The binder covered a broad surface of an archaeal peptidyl-tRNA hydrolase: a helix bearing small, largely nonpolar side chains, the exposed edge of a neighboring β-sheet, and the loops around them. Charged residues lay along the rim.

Target sequence: MTQIDVTEVMKLVVVMRHDLGMSKGKIASQACHAAVACALDAEKNCPEAFAKWEACGRRVVILRADSLGELEDVLKRAPGKGVFASLMVDAGLTQVAPMTPTCVGLGPDTDMAIDEVTEGLRLF

Starting minibinder, 78 residues: GALTPDEERAKALEAMTVDMPDDDGRPRRYTGREMLEIGLAGPPDDLALRAELYALASIIGVISRAEYRRLMRALAAQ

Nothing here was measured; all structures and outcomes were computed. The binder's first strand paired with target R58, V60 and I62, while its three helices lay against the target helix running from K24 to E43. Each variant was made from, and compared with, the best design so far, called the parent.

## Variant 1: L13I

The L13I variant was predicted to bind far less strongly than the parent. Leucine in the binder's first helix had touched target C32 and V36. Isoleucine reached only V36, and binder M16 lost its own contact with that residue. Since the two side chains are isomers, the likely cause was shape, with isoleucine branching closer to the backbone.

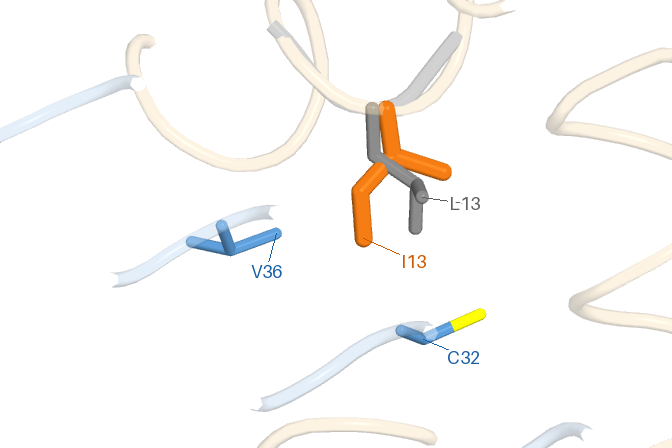
L13I beside target C32 and V36, with the old side chain gray, the new one orange and target residues blue. In every panel, a dashed line is a polar contact in that particular model; the text goes by what most predictions agree on, which may be fewer bonds.

## Variant 2: A15R and L49A

Modeled together, A15R and L49A appeared to leave binding about the same, and the parent was retained. Arginine in the first helix kept alanine's contact with target R58 but brought like charges together. Alanine in the third helix gave up leucine's packing and backbone hydrogen bond with target H33, suggesting that these were dispensable or that their loss was offset.

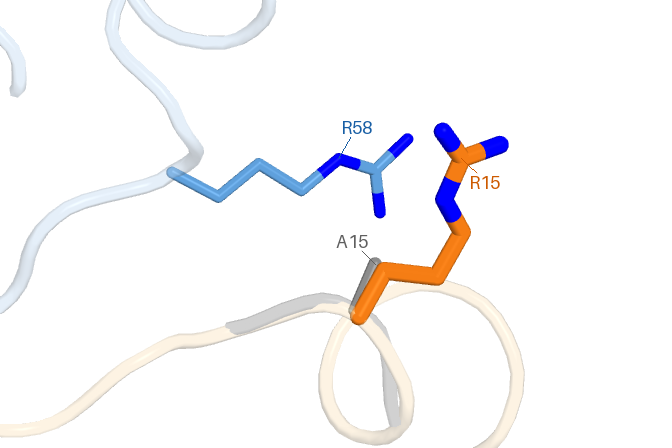
A15R beside target R58.

## Variant 3: L13V and A15R

The pair L13V and A15R underperformed the parent in predicted binding. Valine, like isoleucine, held target V36 but lost C32, and binder R15 again sat near target R58. The earlier loss with L13I made valine the likelier cause, although it was not tested alone.

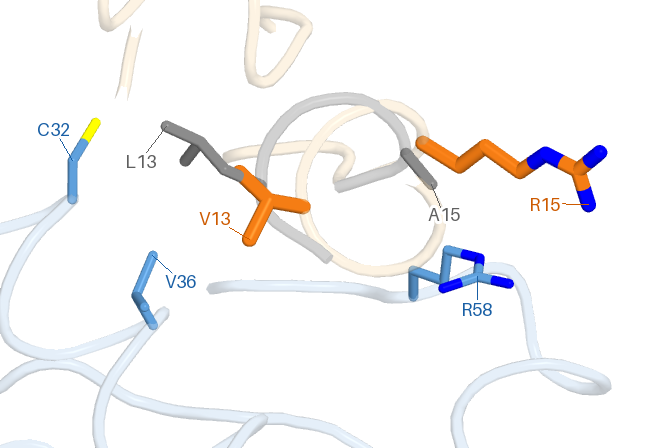
L13V and A15R with target C32, V36 and R58.

## Variant 4: R9I and G42A

Once R9I and G42A were made, the modeled interaction was severely undermined. The long arginine in the first helix had spanned target V36 and L40, whereas isoleucine met only V36. Alanine in the binder's loop, like glycine before it, merely grazed target G25. The binder shifted, and its M16 parted from target W53. Either substitution could have been responsible.

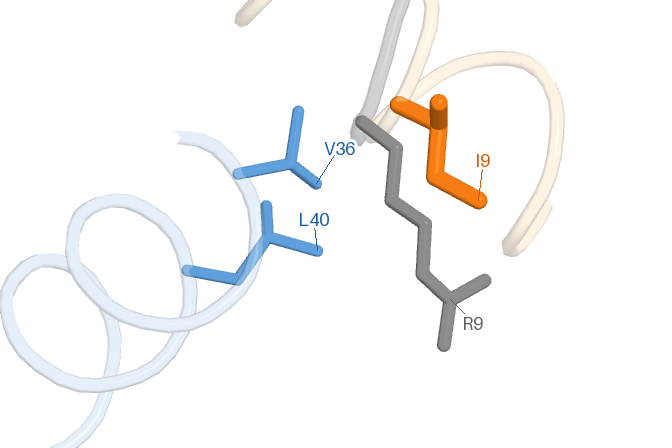
R9I beside target V36 and L40.

## Variant 5: E8R

In predicted binding, the E8R variant was improved, and it became the parent. Glutamate in the first helix had only brushed target L40, while arginine formed a salt bridge with target E43. Reversing the charge probably helped by giving this acidic part of the rim a complementary partner.

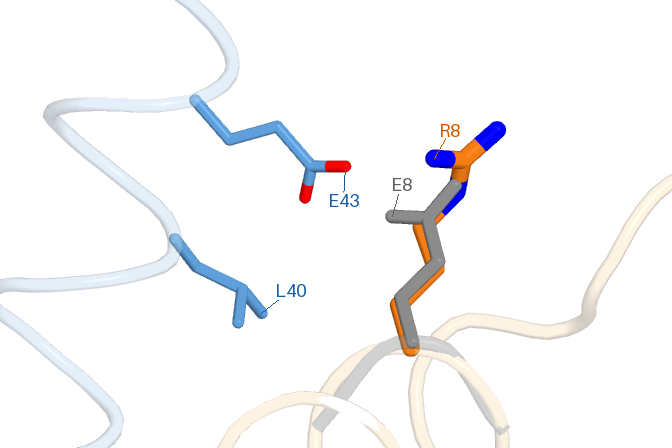
E8R with target L40 and E43.

## Variant 6: L53T

The L53T variant was expected to bind about as strongly as the parent and was not kept. Leucine in the third helix had rested against target S29 and H33; threonine instead hydrogen-bonded to H33. The polar contact may have roughly repaid the lost packing.

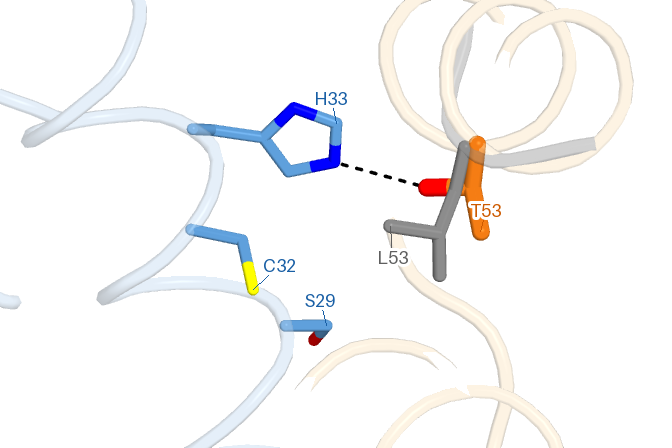
L53T with target S29, C32 and H33.

## Variant 7: L49N and L53V

When L49N and L53V were modeled, they appeared to impair binding. Asparagine stayed against target H33 and gained a hydrogen bond to target Q30, but the backbone bond to H33 disappeared. Valine scarcely reached target S29 and H33. Unlike threonine, it had no hydroxyl to compensate for its shortness, which may have contributed.

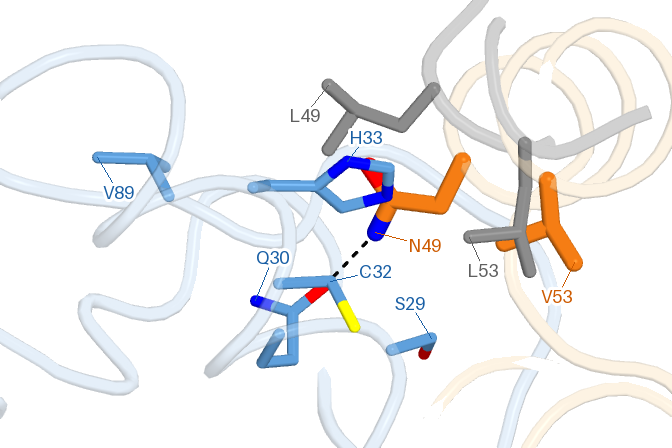
L49N and L53V with target residues including S29, Q30 and H33.

## Variant 8: P5K and V18A

The combination of P5K and V18A fell short of the parent in the predictions. Binder position 5 was marginal to the interface with either residue. On the binder's first strand, valine had covered target V60 and I62, but alanine reached only V60, and neighboring binder D19 lost contact with target V61. Thinner nonpolar packing across the paired strands was the more plausible cause.

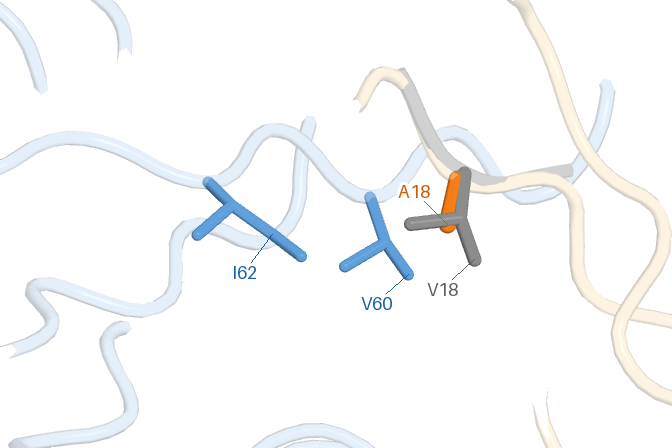
V18A beside target V60 and I62.

## Variant 9: D23E and M35F

With D23E and M35F in place, the computed interaction was greatly weakened. Glutamate in the binder's loop lost aspartate's salt bridge to target K24. In the second helix, methionine had touched target A28, and phenylalanine added A31 and C32. However, the binder shifted, separating its L13 from target C32 and its M16 from target A35. The rigid ring may have won its contacts by displacing more useful ones.

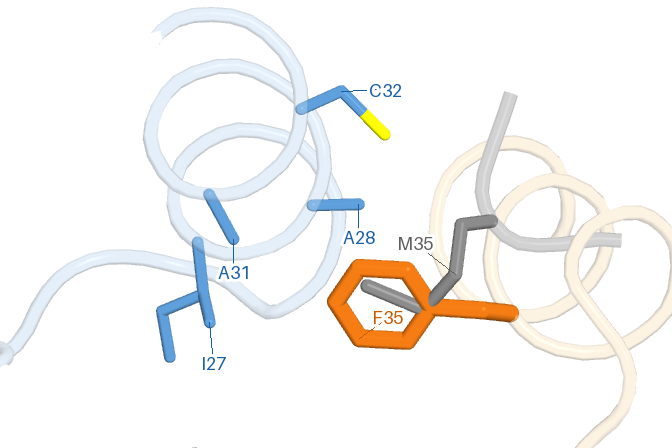
M35F with target I27, A28, A31 and C32.

## Variant 10: T17V and V18A

As for predicted binding, the variant with T17V and V18A was impaired. Valine preserved the backbone pairing with target R58 and V60 but lacked the hydroxyl for threonine's hydrogen bond to the target G57 backbone. Alanine again lost target I62. A second setback involving V18A pointed toward that substitution without isolating it.

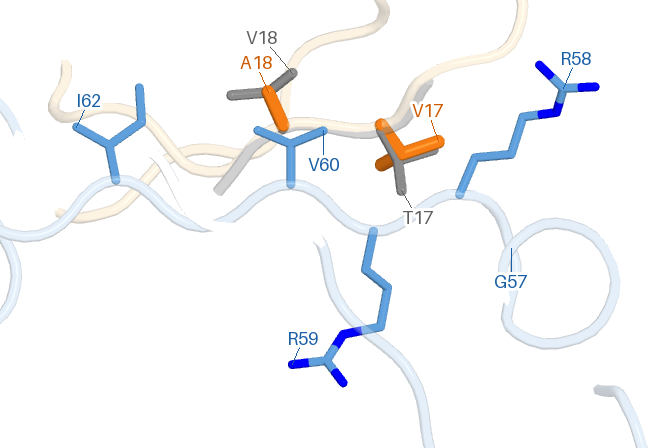
T17V and V18A with target G57, R58, R59, V60 and I62.

## Variant 11: L13F

The L13F variant was computed to bind much more weakly than the parent. Phenylalanine retained leucine's contacts with target C32 and V36, while binder L49 lost its backbone hydrogen bond to target H33. These contacts did not explain so large a decline. Together with the isoleucine and valine results, it suggested a site fitted to leucine's shape.

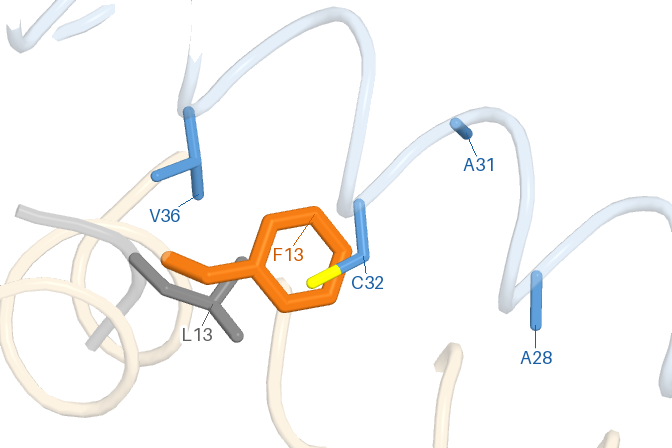
L13F with target A28, A31, C32 and V36.

## Variant 12: L56D and A57T

Modeling L56D with A57T indicated severely impaired binding. Neither original residue in the third helix had made steady contact with the target, yet the variant could not be placed on it with confidence. A charge replacing leucine, next to a threonine less suited to helices than alanine, may have disturbed the binder's own fold.

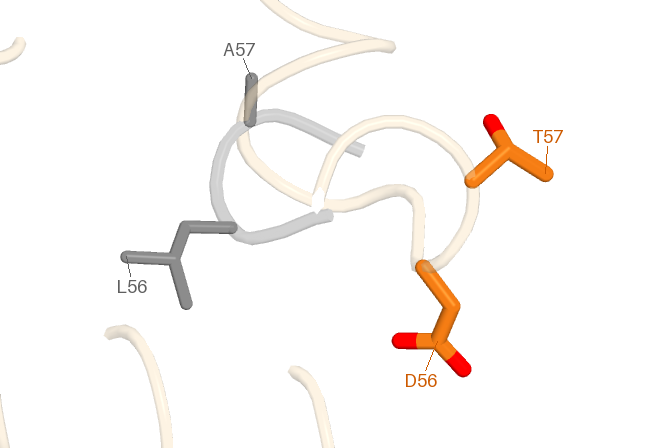
L56D and A57T, with the variant laid onto the parent's pose.

## Variant 13: G42D and E52D

The pair G42D and E52D trailed the parent in predicted binding. Aspartate in the binder's loop settled against target G25, which glycine had hardly touched. In the third helix, the shortened acid kept both its packing and its hydrogen bond with target H33. The contacts offered no clear reason for the decline.

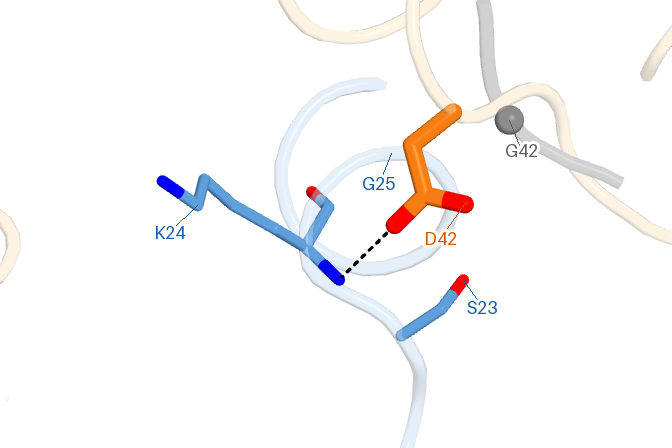
G42D with target S23, K24 and G25.

## Variant 14: L13T and M20V

Once L13T and M20V were introduced, the predicted interaction was badly undermined. In the parent, binder L13 had lain against target C32 and V36, and binder M20 against target I62. No reliable pose emerged for the variant, so its contacts were unknown. Shortening both side chains may have loosened the hold on helix and sheet at once.

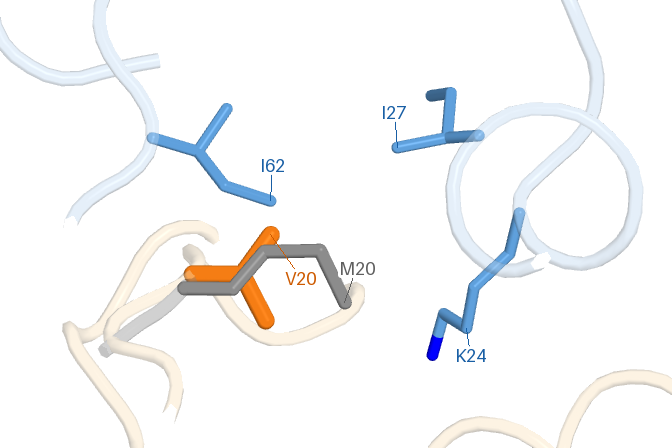
M20V with target K24, I27 and I62.

## Variant 15: A12R and G42D

Modeled binding of the variant with A12R and G42D was improved, and both were carried forward. Alanine in the first helix had only skimmed target A39 and L40. Arginine lay against target F50 and joined binder R8 in pairing with target E43. In the loop, aspartate added a hydrogen bond to target S23 and a salt bridge to target K26, although elsewhere binder T17 lost its bond to target G57. G42D had earlier accompanied a decline, so the gain may have come from arginine or from aspartate's different contacts here.

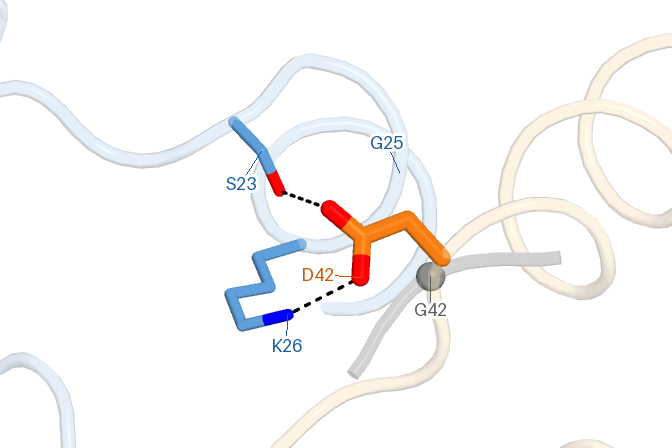
G42D with target S23, G25 and K26.

## Variant 16: P21L and G39V

The variant carrying P21L and G39V was predicted to bind more strongly than the parent, and both were kept. Proline in the first strand had touched target F124. Leucine also reached target L123 and formed a backbone hydrogen bond with F124, plausibly because it has the amide hydrogen that proline lacks. In the second helix, valine nestled against target A28 and S29, where glycine had made little contact. Binder D42 lost its salt bridge to target K26 but bonded to the target G25 backbone. The contributions of the two substitutions could not be separated.

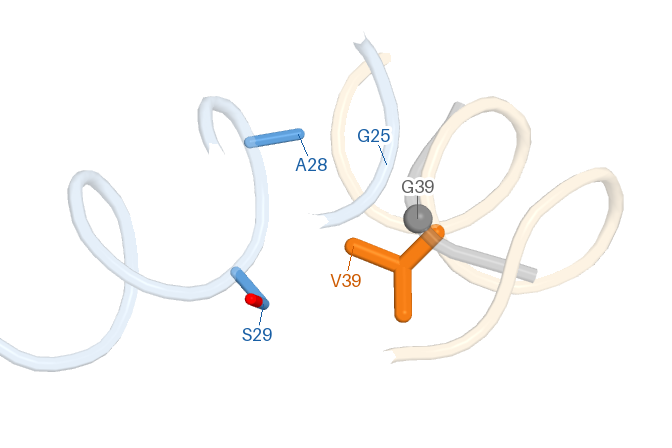
G39V with target G25, A28 and S29.

## What the predictions favored

The best design combined E8R, A12R, P21L, G39V and G42D. It was predicted to bind far better than the starting design, with a confidently modeled interface.

Final sequence: GALTPDERRAKRLEAMTVDMLDDDGRPRRYTGREMLEIVLADPPDDLALRAELYALASIIGVISRAEYRRLMRALAAQ

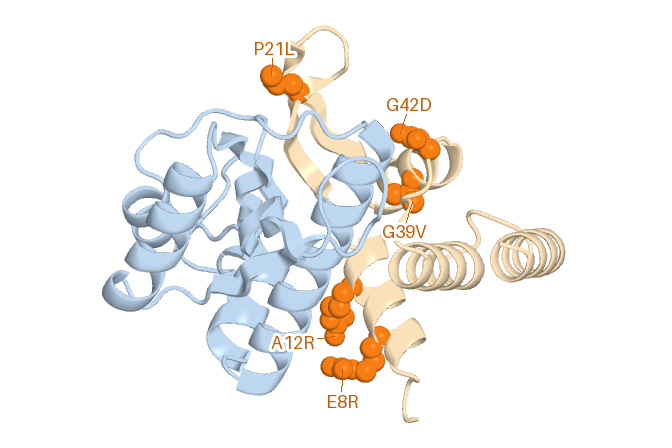
The final complex, with the target pale blue, the binder pale orange and side chains that differ from the start as orange spheres.

The predictions favored a closely fitted nonpolar center. The clearest preference was for leucine at binder position 13, against target C32 and V36. Nearby, binder M16, which was never varied, bridged the target's helix and sheet. Binder positions 17 to 21 supplied backbone pairing, apparently best supported by V18 and M20 over target I62 and by L21 at the target's C-terminus. Methionine at binder position 35 and valine at 39 suited the surface around target A28.

At the rim, the predictions favored arginine facing target E43, a benefit isolated at binder position 8 and suggested at 12. Aspartate at binder position 23 paired with target K24, while the value of aspartate at 42 remained uncertain. Binder positions 49 and 53 tolerated some smaller residues without gain.

The changes to avoid were β-branched or aromatic residues at binder position 13 and, on the less certain evidence of paired substitutions, shorter side chains at 9, 18 and 20, a ring at 35 and a charge at 56.